The target, the energy transducer TonB from Psychrobacter, or possibly one domain of it: EKAAQEKAAQEKAAQEKAAQEKAAQEKAAANNKPKSFSASQARWKRKPKFELPQQVDRRARLGEIFNLTLEVIVDKQGNVTKVTVTKSSGNQIVDNATITEVKRSKLHPFTEDNLPVVGKIILPVEYVKK

The starting binder, a nanobody: QVQLVESGGGSVQAGGSLRLSCAASGKDLFMYTMGWFRQAPGKEREGVAALRTQSGGTYYADSVKGRFTVSLDNAKNTVYLQMNSLKPEDTALYYCAARENPLGKPLPPGEYDYWGQGTQVTVSA

The site ran from the target's helical Ala39 and Ser40, past the loop residues Trp44, Lys47, Pro48 and Phe50, to a strand spanning Leu123 to Val128. All three of the binder's CDR loops reached it. We number each chain sequentially, without an antibody scheme, and call the best design at any moment the parent. Every structure and outcome here came from computation, and none was measured.

## Candidate 1: R52G and L103F

We began with R52G and L103F. The binder's Arg52, in CDR2, formed a salt bridge with the target's Glu126, while Leu103, in CDR3, rested on the target's Pro124. Carrying both replacements, the binder was predicted to lose affinity. It had no reliable pose, so the lost charge and the added ring both remained suspects.

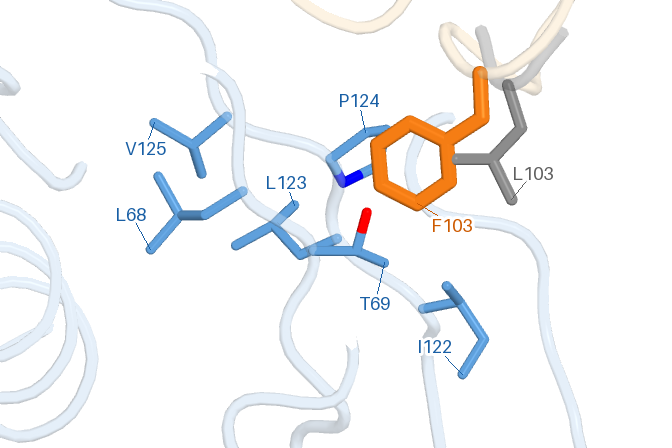
L103F laid onto the parent's pose near target Leu68, Thr69 and Pro124, with the old side chain gray, the new one orange and target residues blue. Dashes in these pictures mark polar contacts in a single prediction; a bond that most other predictions lack is treated as absent in the text.

## Candidate 2: M31A and Q54Y

The binder's Met31, in CDR1, lay against the target's Leu123. Its Gln54, in CDR2, touched Phe50 and Val125 and hydrogen-bonded to the Glu126 backbone. With M31A and Q54Y in place, the binder fell far below the parent in the predictions. No trustworthy pose emerged. Alanine may have left a gap, or tyrosine may have been unable to stand in for the amide.

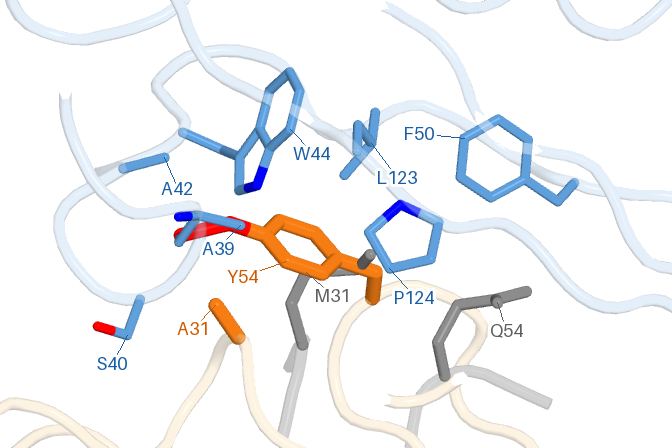
Q54Y and M31A among target residues including Trp44, Phe50 and Leu123.

## Candidate 3: F30V and M31I

F30V and M31I changed neighbors in CDR1, where Phe30 lay on the target's Trp44 and Pro48, and Met31 on Leu123. The computed verdict was a large impairment, with the binder's position left uncertain. Both new side chains were hydrophobic but shorter and branched near the backbone, so reach or shape may have mattered at either position.

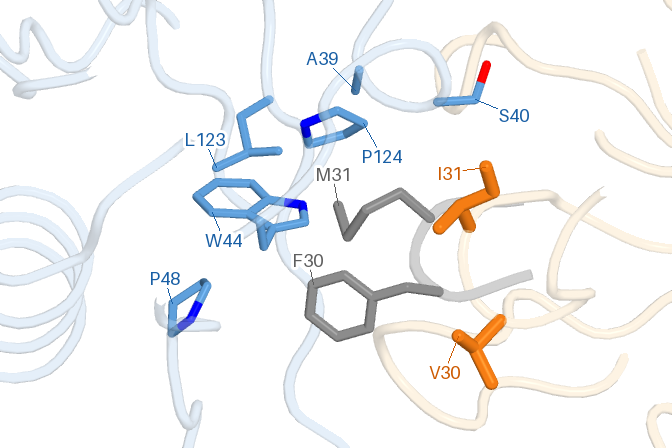
F30V and M31I laid onto the parent's pose beside target Trp44, Pro48 and Leu123.

## Candidate 4: D28Y

D28Y replaced the CDR1 aspartate that formed a salt bridge with the target's Lys47. Predicted affinity dropped steeply, and the model could not place the binder with confidence. A bulky, neutral ring was probably a poor substitute for a short acid facing a lysine.

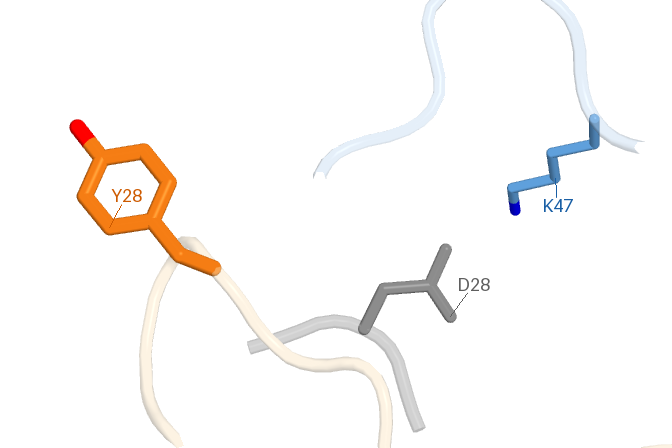
D28Y laid onto the parent's pose next to target Lys47.

## Candidate 5: S55Y

The binder's Ser55, in CDR2, sat against the target's Glu126 and hydrogen-bonded to it. With S55Y in place, the binder was expected to underperform the parent badly, and it had no dependable pose. Tyrosine also offers a hydroxyl, but at the end of a ring that may not have fitted.

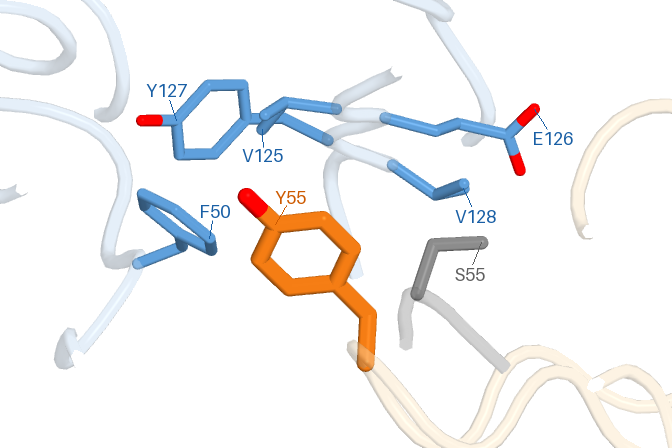
S55Y with target Phe50 and the stretch from Val125 to Val128.

## Candidate 6: E100N

In CDR3, Glu100 leaned on the target's Ser40. E100N was a probable wash, so the parent stayed. Asparagine touched the same serine, suggesting that this contact did not need a negative charge.

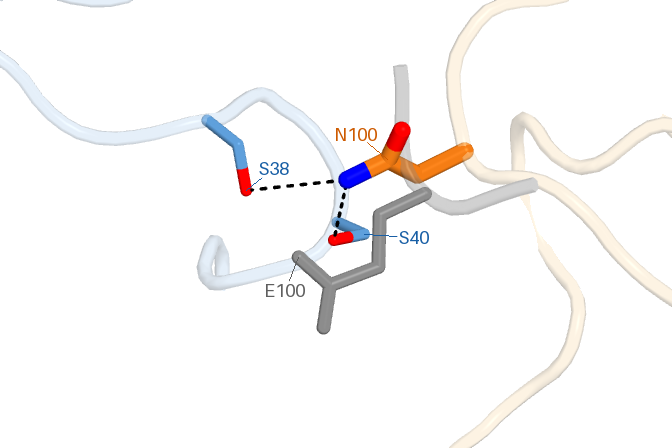
E100N beside target Ser38 and Ser40.

## Candidate 7: S55R

S55R returned to the binder serine that hydrogen-bonded to the target's Glu126. Predicted affinity fell sharply, and no convincing pose was found. Arginine might seem a natural partner for glutamate, but like tyrosine it was probably too large for this spot.

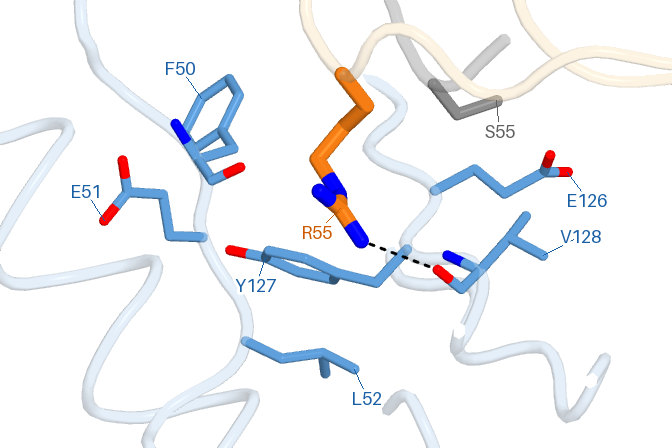
S55R among target residues including Phe50, Glu126 and Val128.

## Candidate 8: P102A

The binder's Pro102, in CDR3, was seated against the target's Pro124. With P102A in place, the binder was predicted to outperform the parent, and it became the new one. Alanine only grazed Pro124, but the binder's Glu100 gained hydrogen bonds to the backbone of Ala39 and Ser40, and Leu103 reached Asn67. Removing proline's constraint may have let the loop settle more favorably.

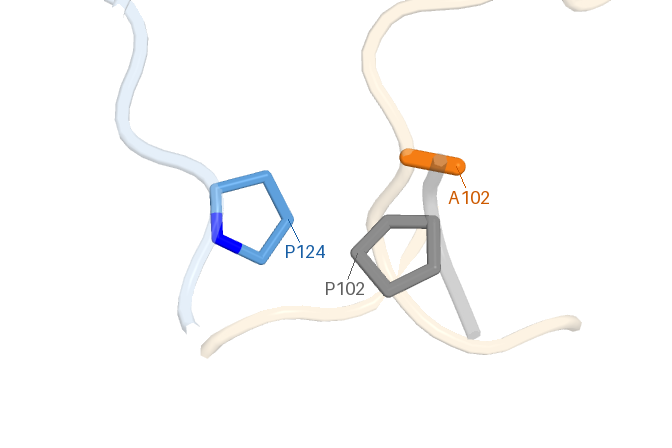
P102A opposite target Pro124.

## Candidate 9: L103V

In this parent, Leu103 touched the target's Asn67, Leu68 and Pro124. L103V was a probable impairment. Valine kept only Pro124, although the binder's Met31 picked up Phe50. With the rest of this loop unchanged, the shorter reach seemed to cost more than that contact repaid.

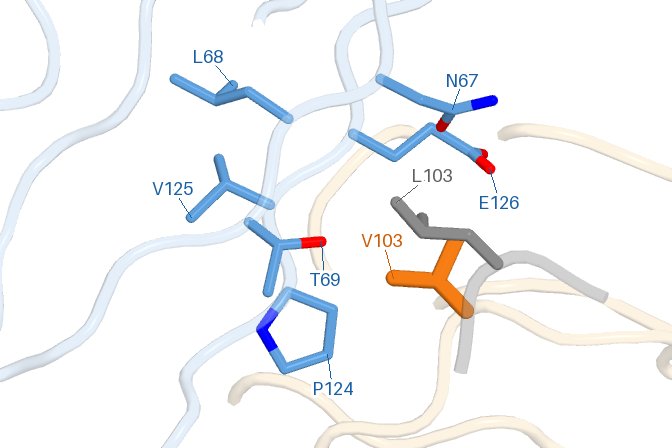
L103V near target Asn67, Leu68 and Pro124.

## Candidate 10: E100I

The binder's Glu100 now touched the target's Ser38 and Ser40 and hydrogen-bonded to the backbone of Ala39 and Ser40. Under E100I, predicted affinity held steady, and the parent was retained. Isoleucine lay against Ala39 and Ser40, while the binder's Asn101 met Pro124. Nonpolar contact apparently made up for the lost hydrogen bonds.

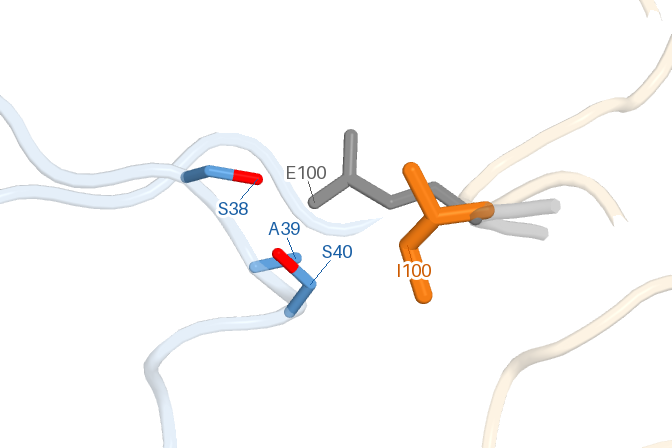
E100I alongside target Ser38, Ala39 and Ser40.

## Candidate 11: R52G

R52G, this time alone, removed the arginine paired with the target's Glu126. The binder was predicted to underperform the parent. Glycine made no lasting contact, and the interface shifted: the binder's Met31 traded Leu123 for Phe50, Gln54 moved its backbone hydrogen bond from Glu126 to Phe50, and Asn101 took over Glu100's bond to Ala39. Having no side chain here may have loosened CDR2.

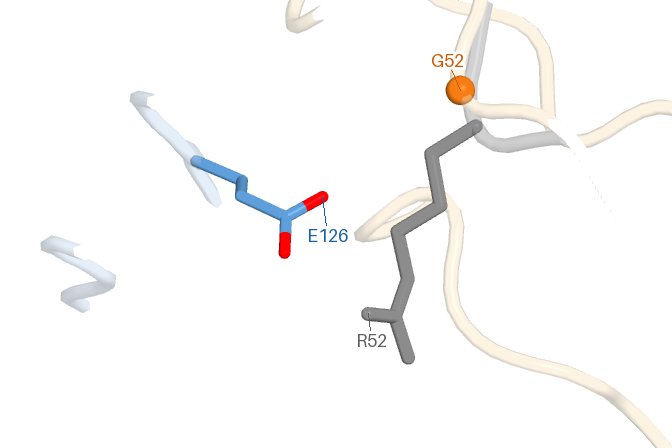
R52G facing target Glu126.

## Candidate 12: E100I and L103V

E100I and L103V now came together, replacing the glutamate along the target's Ser38 to Ser40 and the leucine on Asn67, Leu68 and Pro124. The pair was a probable improvement and became the parent, with P102A carried along. Ile100 rested on Ala39 and Ser40, Val103 brushed Thr69, Lys87 and Pro124, and Met31 gained Phe50. Neither replacement had helped alone, so the benefit belonged to the combination. The contacts did not reveal why.

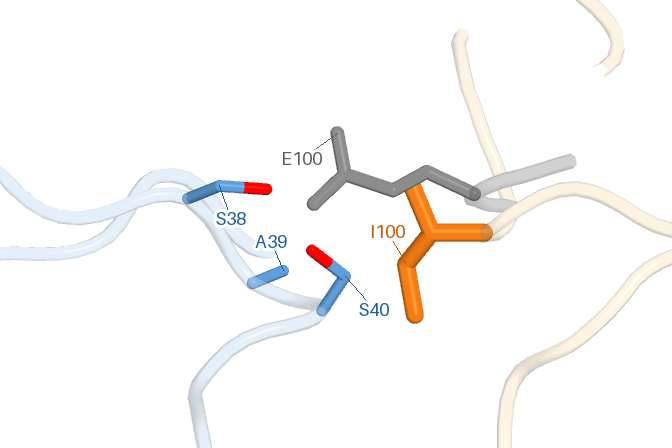
E100I, one of the two replacements, with target Ser38, Ala39 and Ser40.

## Candidate 13: I100D

I100D changed the binder isoleucine resting on the target's Ala39 and Ser40. Predicted affinity fell. Aspartate hydrogen-bonded to Ser40 but gave up the snug contact with both residues. Glutamate had served earlier, so charge alone was an unlikely explanation; the shorter acid may have covered too little surface.

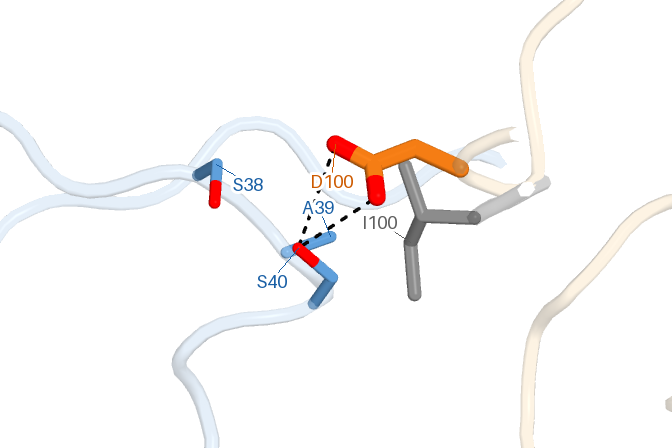
I100D next to target Ser38, Ala39 and Ser40.

## Candidate 14: Y59M and I100M

The binder's Tyr59, in the CDR2 region, hydrogen-bonded to the target's Glu126, while Ile100 covered Ala39 and Ser40. With Y59M and I100M in place, the binder trailed the parent in the predictions. Met100 kept both contacts, whereas Met59 had no stable partner. That pointed toward the lost hydroxyl, though the two effects were not separated.

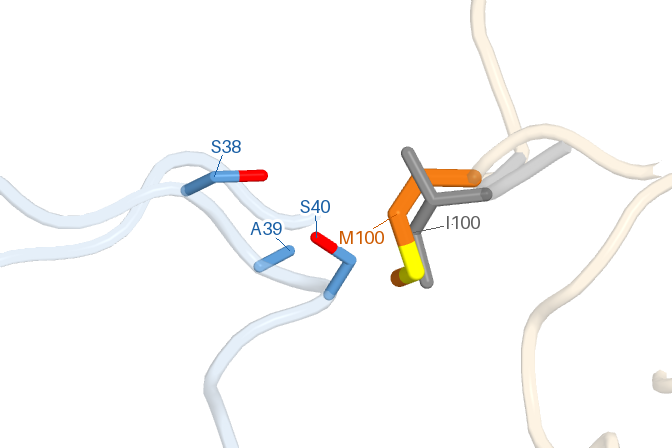
I100M, one of the two replacements, beside target Ser38, Ala39 and Ser40.

## Candidate 15: G57S

Gly57, in CDR2, only skimmed the target's Glu126 and Val128. G57S came out as a probable impairment. Serine made a hydrogen bond to Glu126, but the binder's Tyr59 lost its own. The new donor seemed to displace an existing one, and glycine's backbone freedom may also have been missed.

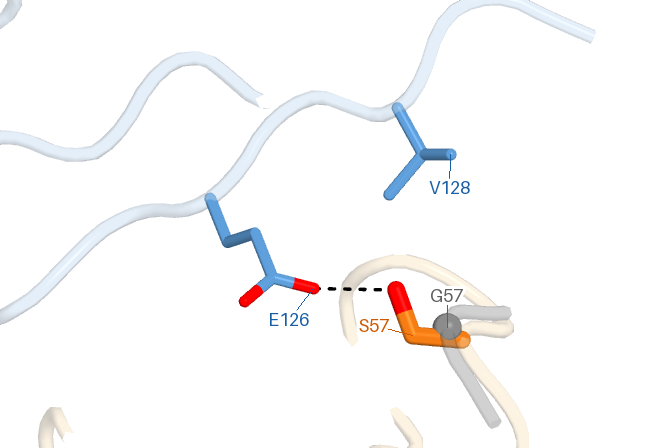
G57S near target Glu126 and Val128.

## Candidate 16: R52N

R52N again replaced the arginine in the salt bridge with the target's Glu126. Predicted affinity rose, and this candidate became the parent. Asparagine scarcely touched Glu126, so the salt bridge was dispensable here, and the contacts did not explain the gain. Perhaps a compact side chain supported the loop as glycine, in earlier designs, could not.

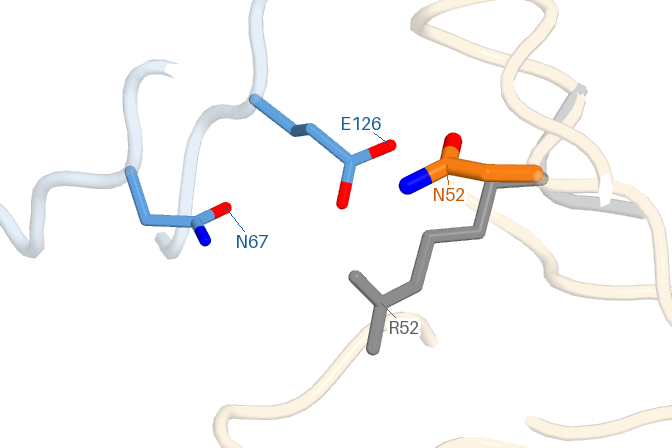
R52N with target Asn67 and Glu126.

## Candidate 17: D28E and S55A

The binder's Asp28 still paired with the target's Lys47, and Ser55 still hydrogen-bonded to Glu126. With D28E and S55A in place, the binder was predicted to fall far short of the parent, and its pose was unresolved. Both changes looked conservative, but either the longer acid or the missing hydroxyl could have upset a precisely placed interaction.

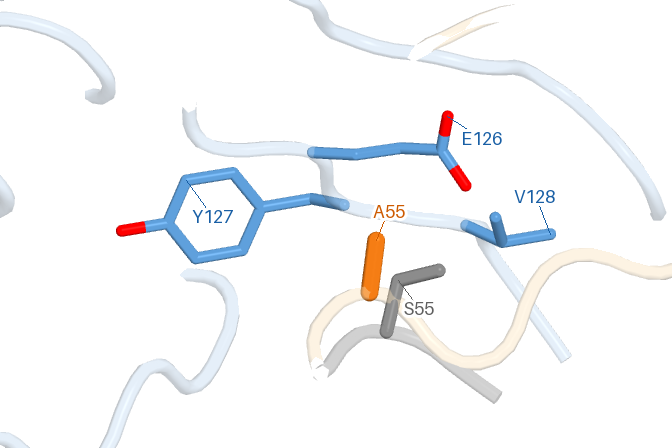
S55A, one of the two replacements, laid onto the parent's pose by target Glu126, Tyr127 and Val128.

## What this target asked of a binder

The best design was candidate 16, carrying R52N, E100I, P102A and L103V: QVQLVESGGGSVQAGGSLRLSCAASGKDLFMYTMGWFRQAPGKEREGVAALNTQSGGTYYADSVKGRFTVSLDNAKNTVYLQMNSLKPEDTALYYCAARINAVGKPLPPGEYDYWGQGTQVTVSA

It was predicted to bind far better than the starting design, with a confidently modelled interface.

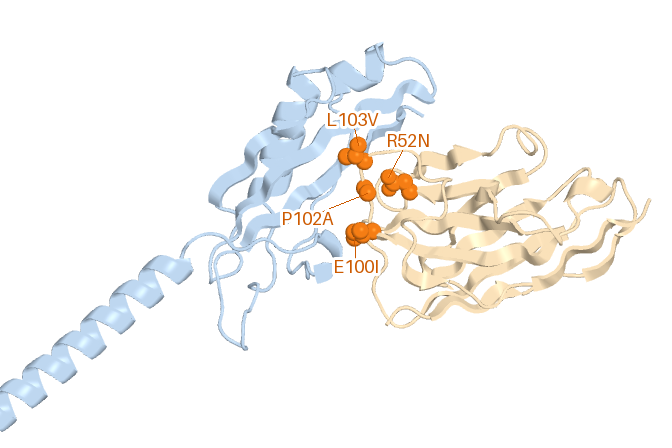
The whole final complex, with the target pale blue, the binder pale orange and the side chains that differ from the start as orange spheres.

In CDR1, the predictions favored keeping a short acid at binder position 28 for the target's Lys47, an aromatic ring at 30 against Trp44, Lys47 and Pro48, and a long hydrophobic side chain at 31 against Phe50 and Leu123. Positions 30 and 31 were only changed in pairs, so their individual needs were less certain. The binder's Lys27 also hydrogen-bonded to the Ser40 backbone, but was never varied.

Around the target's Glu126, the predictions favored neutral hydrogen-bond partners: the binder's Ser55 and Tyr59, with Gln54 bonding to its backbone and touching Phe50. Of these, only Ser55 was varied alone. Glycine was preferred to serine at 57, and asparagine to arginine at 52.

CDR3 was more accommodating. The predictions favored alanine at 102, and isoleucine at 100, against the target's Ala39 and Ser40, together with valine at 103. They argued against bulk at 55, tyrosine at 28, glycine at 52, aspartate at 100, and shortening Leu103 without the accompanying isoleucine.